The target is a DJ-1/PfpI family protein from Paenibacillus odorifer.

Target sequence: MRKEVLMFLSNGYADWESGYISAELNKPESEYKVSTVALTSDNVKSMGGFTVVPDYTIDSLPAQYEMLILIGGTGWKDNSAITPVIEKCLQESVPIAAICDATTFFG

Starting nanobody binder, numbered sequentially rather than by an antibody scheme: QVQLVESGGGLVQAGGSLRLSCAVSGRIDGDYMLGWFRQAPGKEREFVATIGWSSGRTLYADSVKGRFTISRDTAKNMVFLQMNSLKIEDTALYYCAVMLFKPPDPNIIVITEYYWGQGTQVTVSS

Structure prediction before any mutation:
């Protein structure tokens, strides 16, 4: 059974940050799979103009996952609703990665 | 390797104040966050506050905003939690934690190592 990694995407997310990671982890030989998370069930538009249908919302996350990846992008301060998910990861010692604009959440 | 020792807990009446301290010892390479978490009996561990060691940037749980203040003393390797206007629901075992950033890169933060203290009890009475 493949280990699930959650990738958080918001409107204006940086395509170049998400694409390499998800392509690498979703390879057939990988023990991981990447699922997308958004704040709501609405489609998410990338900075590059792609539309993504999220696999989960912050209210519908799986019970367990291996890592949370926060993809940067414009307007990252508007993502305050992700805070409870991040807090739960910290509480449960779940690995977190944050890239570029998303690092501003941690300082 | 990394050791965390909390102190400053105790019994206090509702509306009162307490200051928790956490002494951090051992070698830590790179940057990190320090945080306070709490656990009431029969409940899951709950996030309270964090502070970035280098940046000083803080984050607070909504339930404590305006009442609690996290701070650090970088010279003494200590982190503090000033708790004011205490409520009965603040009763819990309070843990200090270190969340290590790897690798050290200004554009990437990866948290994979968590270190926890043993906790200090805070009891708020009516």
């Amino acid at each position: 059974m493949r280990k699930e990694v959650l990738m958080f995407l918001s409107n204006g997310y940086a395509d170049w940050e998400s694409g390499y990671i998800s392509a690498e982890l979703n390879k057939p030989e990988s023990e991981y799979k990447v699922s997308t998370v958004a704040l709501t069930s609405d489609n998410v538009k990338s900075m590059g103009g792609f539309t993504v249908v999220p696999d989960y919302t912050i209210d519908s996350l799986p019970a367990q996952y291996e890592m949370l990846i926060l993809i940067g992008g414009t307007g990252w301060k508007d993502n305050s609703a992700i805070t409870p998910v991040i807090e739960k990861c910290l509480q449960e010692s779940v690995p977190i990665a944050a890239i570029c604009d998303a690092t501003t959440f941690f300082g | 390797q990394v050791q965390l020792v909390e102190s400053g807990g105790g019994l206090v009446q509702a509306g009162g104040s307490l200051r928790l301290s956490c002494a951090v010892s051992g070698r830590i390479d790179g940057d990190y966050m320090l945080g306070w978490f709490r656990q009431a009996p029969g409940k899951e561990r709950e996030f309270v506050a964090t502070i970035g060691w280098s940046s000083g940037r803080t984050l607070y749980a909504d339930s404590v905003k305006g009442r609690f203040t996290i701070s650090r003393d970088t010279a003494k390797n200590m982190v503090f939690l000033q708790m004011n206007s205490l409520k009965i629901e603040d009763t819990a075992l309070y843990y200090c934690a270190v969340m290590l950033f790897k690798p050290p890169d200004p554009n990437i933060i990866v948290i994979t190592e968590y270190y926890w203290g043993q906790g200090t009890q805070v009891t708020v009475s009516s």

All structures and binding outcomes here are computed predictions, not laboratory measurements.

The first mutant carries I109L+Y114H, and its predicted binding drops sharply from that of the starting design. Both swaps lie in the binder's CDR3 loop. Originally, I109 forms a backbone-to-backbone hydrogen bond with target A98 and rests on target T103, while Y114 lies against target L90, S93 and V94 and hydrogen-bonds to the V94 backbone. The mutant cannot be placed reliably on the target, and the effects of its swaps cannot be separated. The starting design remains the running best.

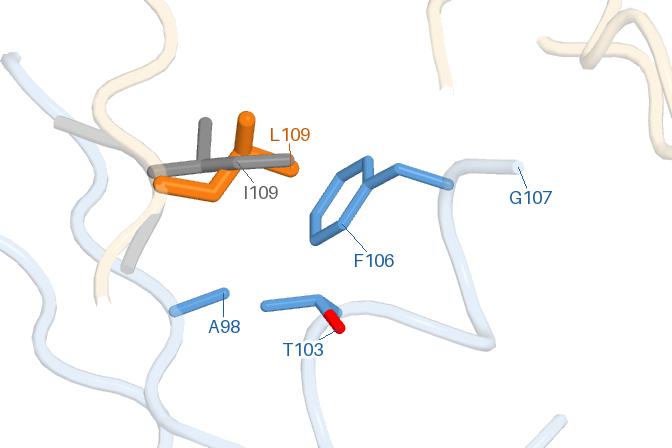
The I109L swap, with the old side chain in gray, the new one in orange, and target A98, T103, F106 and G107 in blue. Only one of the repeated predictions is pictured each time, with dashes for its possible hydrogen bonds; a bond that most other predictions lack is treated as absent in the text.

For the S55D+I111K mutant, the interface is predicted to bind far worse. Binder S55, in CDR2, touches target G107, and binder I111, in CDR3, pairs its backbone with target I96 and leans on target F106. No dependable complex emerges after the swaps. A charge beside the nonpolar F106 ring is a plausible cause, although this pair alone cannot establish it.

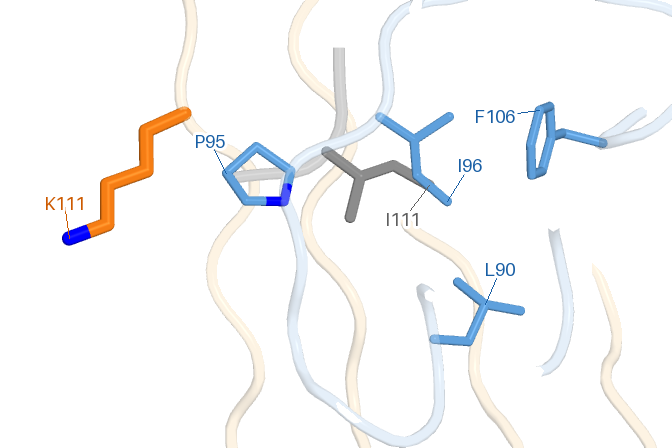
I111K, with the mutant laid onto the earlier pose, near target L90, P95, I96 and F106.

R57K appears to improve predicted binding to the target. In the binder's CDR2, arginine hydrogen-bonds to the backbone of target T104 and touches target G107. Lysine keeps these contacts and also engages target F105, through both packing and a hydrogen bond to its backbone. Its compact ammonium tip may fit among these backbone carbonyls more easily than arginine's broad, flat guanidinium group. This mutant becomes the running best, and K57 is carried forward.

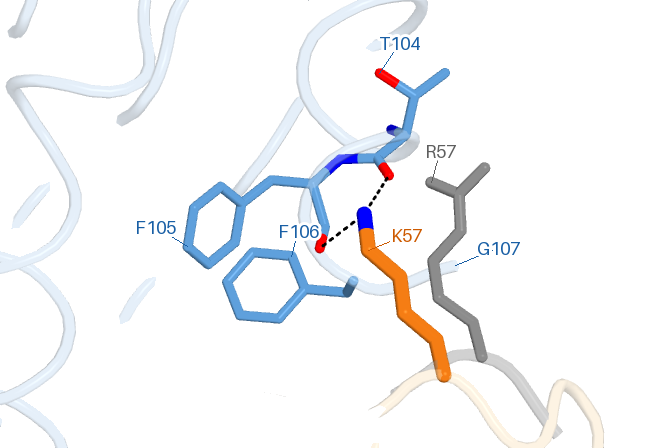
R57K beside target T104, F105, F106 and G107.

Given I108F+Y114N, predicted binding falls far below the running best. Binder I108, in CDR3, only grazes target A98 and T103, whereas binder Y114 covers target L90, S93 and V94. The mutant has no convincing bound arrangement. Small, polar asparagine is probably a poor substitute for a ring against leucine and valine, but the added bulk at binder position 108 could also contribute.

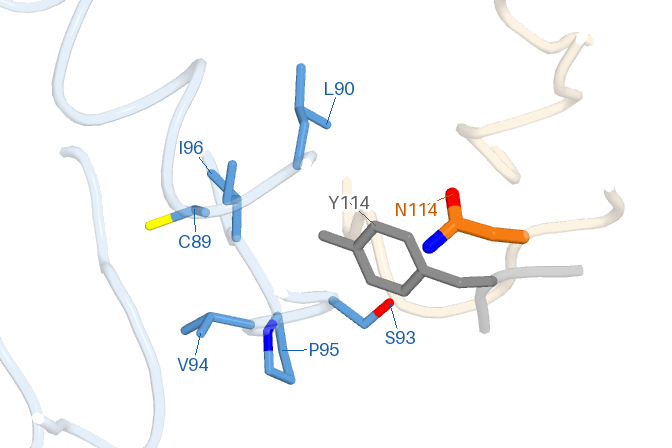
Y114N among target C89, L90 and S93 through I96.

The N107Y+Y114L mutant is expected to bind far worse. Binder N107, in CDR3, lies against target C100 and shares a backbone hydrogen bond with it. The mutant's placement is too uncertain to show what becomes of that contact. Leucine keeps binder position 114 hydrophobic but lacks tyrosine's flat face, so hydrophobicity alone may be insufficient beside target L90 and V94. The accompanying swap makes that inference tentative.

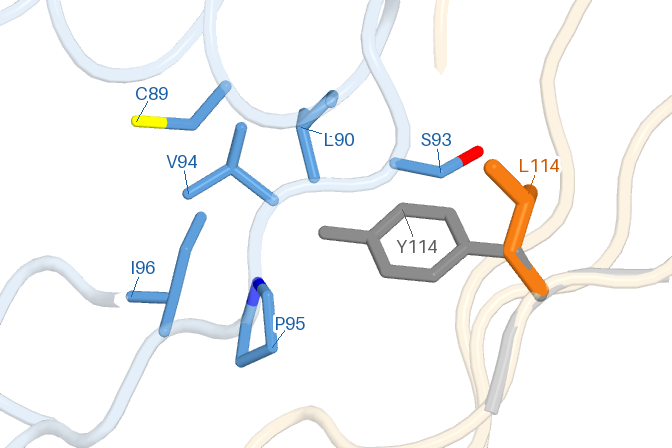
Y114L, superimposed on the earlier pose, near target L90, S93, V94 and P95.

I111L+Y114E appears to impair modelled binding severely. The original CDR3 residues hydrogen-bond to the target backbone at I96 and V94 and cover target F106 and L90, but the mutant finds no trustworthy position. Leucine moves a side-chain branch point, and glutamate brings a negative charge to a largely nonpolar patch. Either could be responsible.

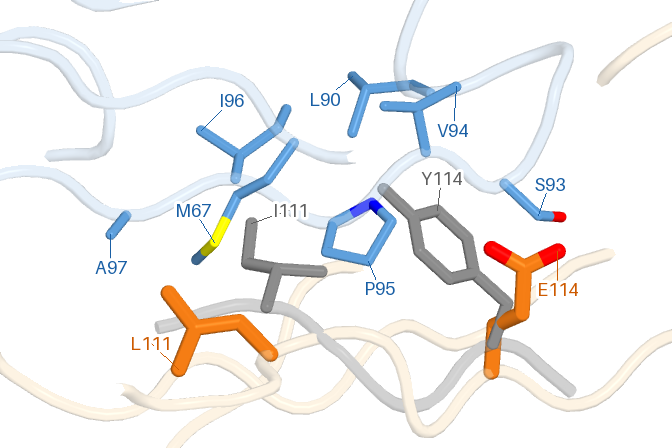
I111L+Y114E, laid onto the earlier pose, with target M67, L90 and S93 through A97.

With I111V alone, computed binding drops steeply. Valine retains isoleucine's branching and is just one carbon smaller, yet no reliable complex is obtained. Because valine could in principle make the same backbone bond to target I96, the result suggests that the side chain matters, perhaps by filling the space against target F106.

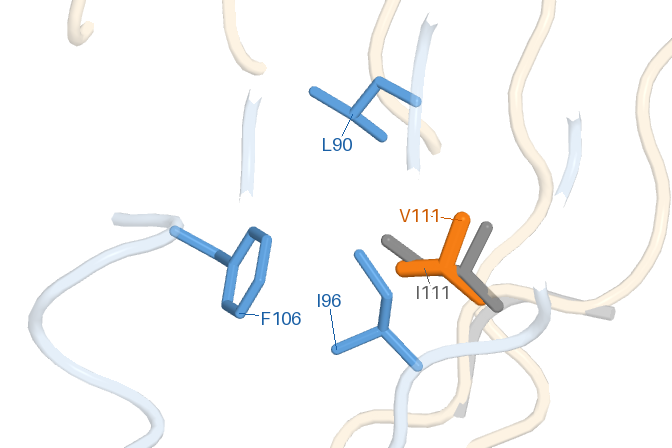
I111V next to target L90, I96 and F106.

For the Y114T mutant, the interface is predicted to bind far worse. This swap isolates binder position 114, and it is enough to leave the binding geometry unresolved. Threonine has a hydroxyl, as tyrosine does, but is probably too short to span target L90, S93 and V94 as the ring does.

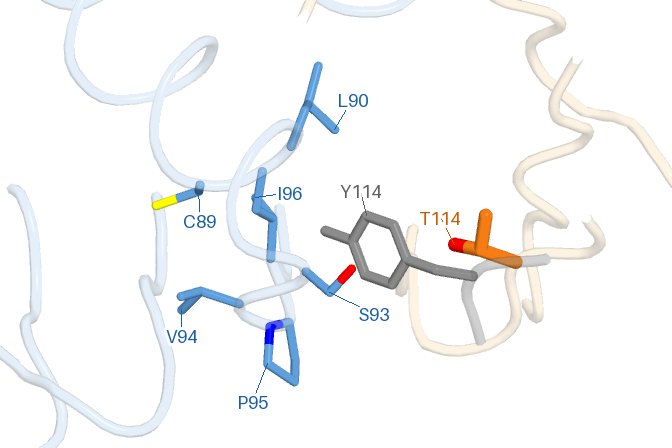
Y114T with target C89, L90 and S93 through I96.

L59K appears to weaken predicted binding. In the running best, this CDR2 leucine contacts target T83 and F105. Lysine stays against F105 and adds a hydrogen bond to its backbone, but gives up T83. Meanwhile, binder K57 loses its own hydrogen bond and packing with target F105, and binder T112 parts from target P95. The neighboring lysines may compete for the same carbonyl, so a new hydrogen bond need not be a net gain. L59 is retained.

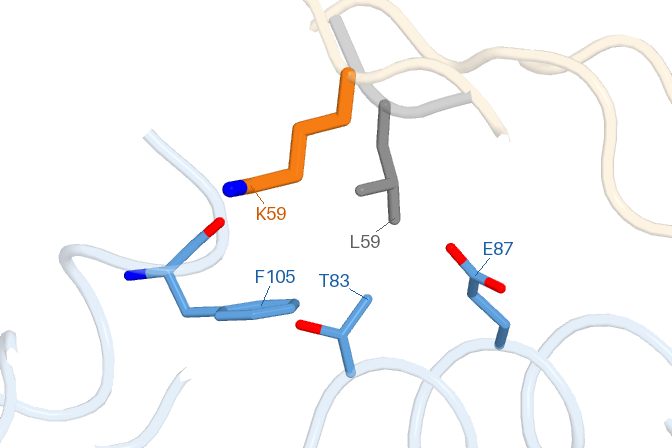
L59K near target T83, E87 and F105.

Predicted binding rises with G52V. Glycine at this CDR2 position has no persistent contact with the target, while valine just brushes target F106. Binder K57 also stops packing against target F105. Valine might fill a little nonpolar space or stiffen the loop, but the contacts do not clearly explain the gain. The running best now carries G52V+R57K.

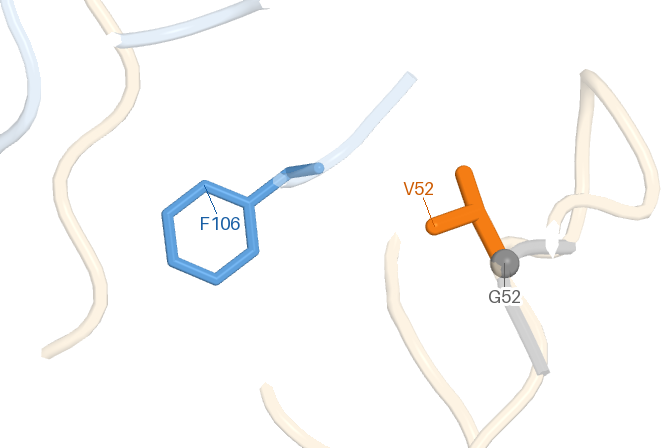
G52V beside target F106.

I111M appears to impair computed binding greatly. Isoleucine's backbone bond to target I96 and its contact with target F106 give way to an ill-defined complex. Methionine is hydrophobic and similar in volume, but unbranched and more flexible, which suggests that this site depends on shape as well as nonpolar character.

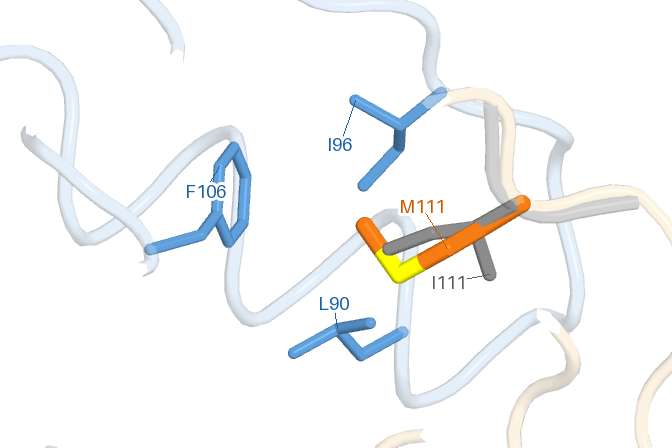
I111M among target L90, I96 and F106.

Given I111K on its own, predicted binding again plunges. The mutant has no credible placement, so its contacts cannot be compared with those of isoleucine at target I96 and F106. Lysine probably combines an unsuitable shape with the cost of shielding a charge from water. The swap is thus damaging even without S55D, whose own effect remains unknown.

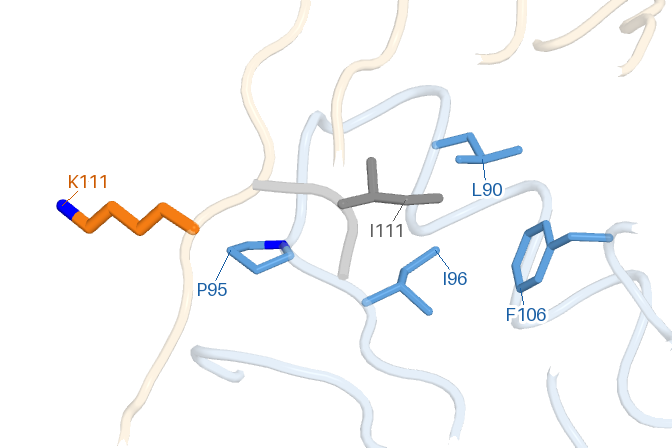
I111K, overlaid on the earlier pose, with target L90, P95, I96 and F106.

For the P103R+Y114F mutant, the interface is predicted to bind better. Binder position 103, in CDR3, makes no lasting target contact as either proline or arginine. Binder F114 preserves the ring's packing against target L90, S93 and V94 while losing the hydrogen bond to the V94 backbone. Elsewhere, binder W116 settles against target Q91, binder F47 leaves target L90, and binder I109 leaves target F106.

The tyrosine hydroxyl therefore seems dispensable here, and the ring is the likelier essential feature. Neither swap can take sole credit, since replacing a proline may alter a loop without touching the target. Both join G52V+R57K in the running best.

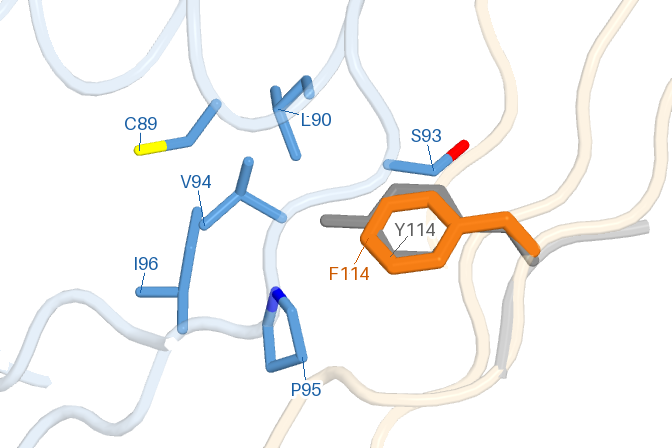
Y114F beside target C89, L90 and S93 through I96.

F101V+N107W appears to reduce modelled binding. Within the binder's CDR3, W107 keeps the backbone bond and packing that asparagine has with target C100. V101, however, no longer reaches target F106 as phenylalanine does. Binder M33 also loses target L90 and F106, and binder T112 loses target P95. Contacts regained by binder F47 with target L90 and binder K57 with target G107 do not compensate. Thinner packing around F106 is a reasonable explanation, though neither swap is isolated.

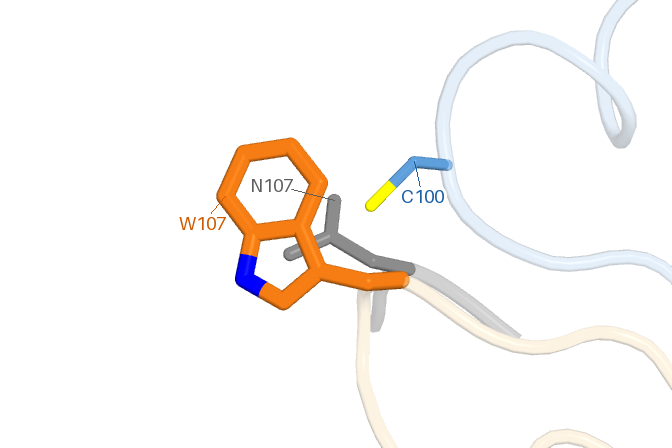
N107W next to target C100.

With L59D, predicted binding drops heavily. Leucine's contacts with target T83 and F105 disappear and the binder shifts, leaving aspartate against target K77. Binder M33 and F47 now meet target W76, with F47 also reaching K77, while M33 loses target L90 and binder F37 loses target L90 and Q91. A short, negatively charged side chain probably suits the surface around F105 poorly, and the new contacts seem a weak substitute for the old arrangement.

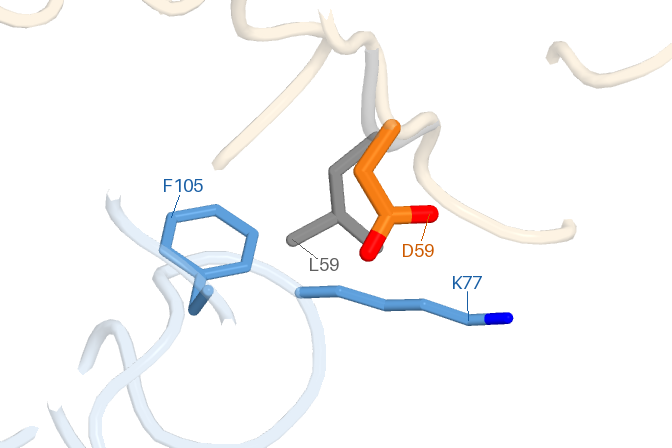
L59D, with the old binder laid onto the new pose, near target K77 and F105.

The F101M mutant is expected to bind about as well as the running best. Methionine only skims target F106, where phenylalanine packs against it. Binder F47 gains target L90 and binder I111 gains packing with target I96, while binder M33 loses L90 and binder T112 loses target P95. These changes may roughly cancel, suggesting some tolerance for another sizeable nonpolar residue. The running best keeps F101.

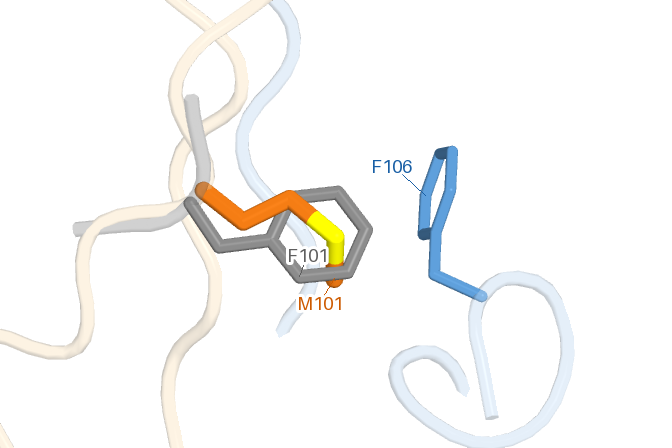
F101M beside target F106.

F114G appears to impair predicted binding drastically. Without a side chain, this CDR3 position loses its hold on target L90, S93 and V94. Binder M33, L59 and T112 also lose target L90, F105 and P95, respectively, although binder V110 gains target A97. The spread of these losses suggests that the ring helps seat the wider interface.

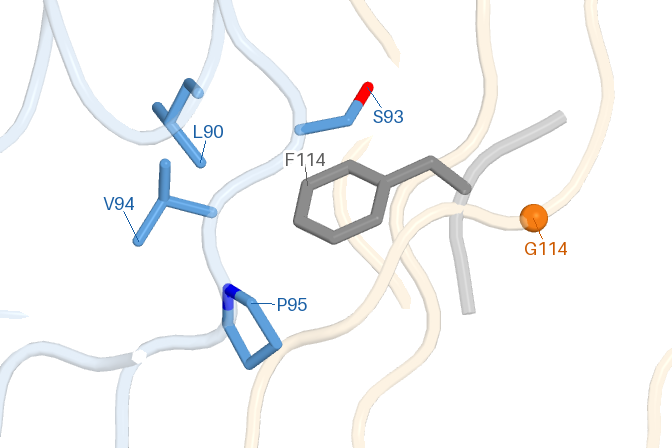
F114G with target L90, S93, V94 and P95.

Given V110L, computed binding stays roughly level. This CDR3 valine makes only glancing contact with target M67, I96 and A97, and the longer leucine rests more fully on A97. However, binder T112 loses its packing with target P95, as does binder W116 with target Q91. The local gain may be offset by those losses, and V110 stays.

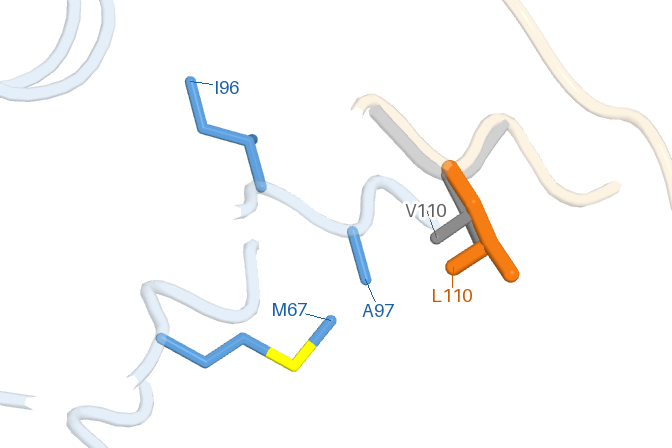
V110L near target M67, I96 and A97.

For the I111W mutant, the interface is predicted to bind far worse. Isoleucine sits against target F106 with its backbone paired to target I96, but tryptophan yields no well-defined complex. Its bulky indole may be too large to let the backbones meet. Together with the valine, methionine and lysine results, this points to a site closely matched to isoleucine.

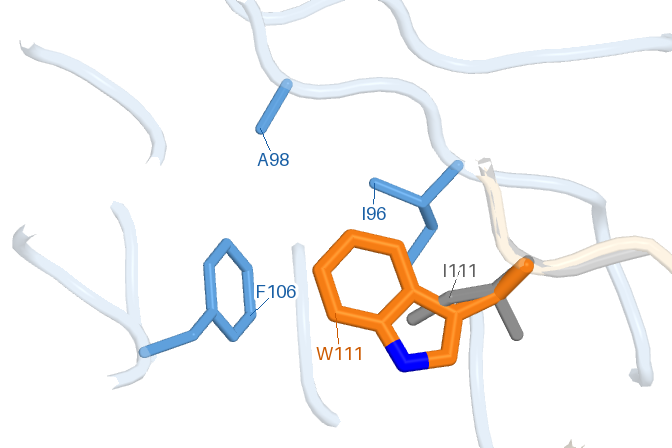
I111W among target I96, A98 and F106.

The best design overall carries G52V+R57K+P103R+Y114F. Its interface is modelled with confidence, and it is predicted to bind far better than the starting nanobody.

Final sequence: QVQLVESGGGLVQAGGSLRLSCAVSGRIDGDYMLGWFRQAPGKEREFVATIVWSSGKTLYADSVKGRFTISRDTAKNMVFLQMNSLKIEDTALYYCAVMLFKRPDPNIIVITEFYWGQGTQVTVSS

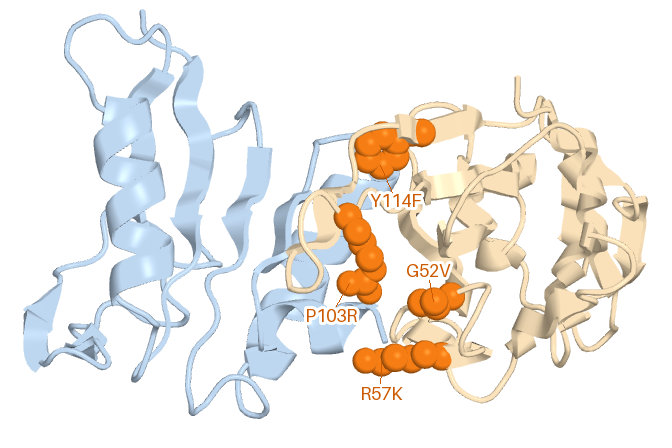
The whole final complex, with the target in pale blue, the binder in pale orange, and the side chains changed by G52V+R57K+P103R+Y114F as orange spheres.

Against this target, the predictions favor a binder whose CDR3 runs alongside the target backbone, with binder N107, I109 and I111 hydrogen-bonded to target C100, A98 and I96. Nonpolar packing surrounds this pairing: binder M33, F101 and I111 meet target F106, while binder M33, F37 and F114 meet target L90. The framework also supplies hydrogen bonds, from the backbones of binder R45 and F47 to target Q91 and from binder W116 to target S93.

The clearest predicted preferences in the binder are isoleucine at 111 and a six-membered aromatic ring at 114, where phenylalanine suffices. In CDR2, the predictions favor lysine at 57 to reach the backbone of target T104 and F105, leucine at 59 to cover target T83 and F105, and valine over glycine at 52. Binder positions 101 and 110 allow some latitude, accepting methionine and leucine, respectively. The changes to avoid, by these predictions, are a charge at binder position 59, a change of size, shape or charge at 111, and loss of the ring at 114.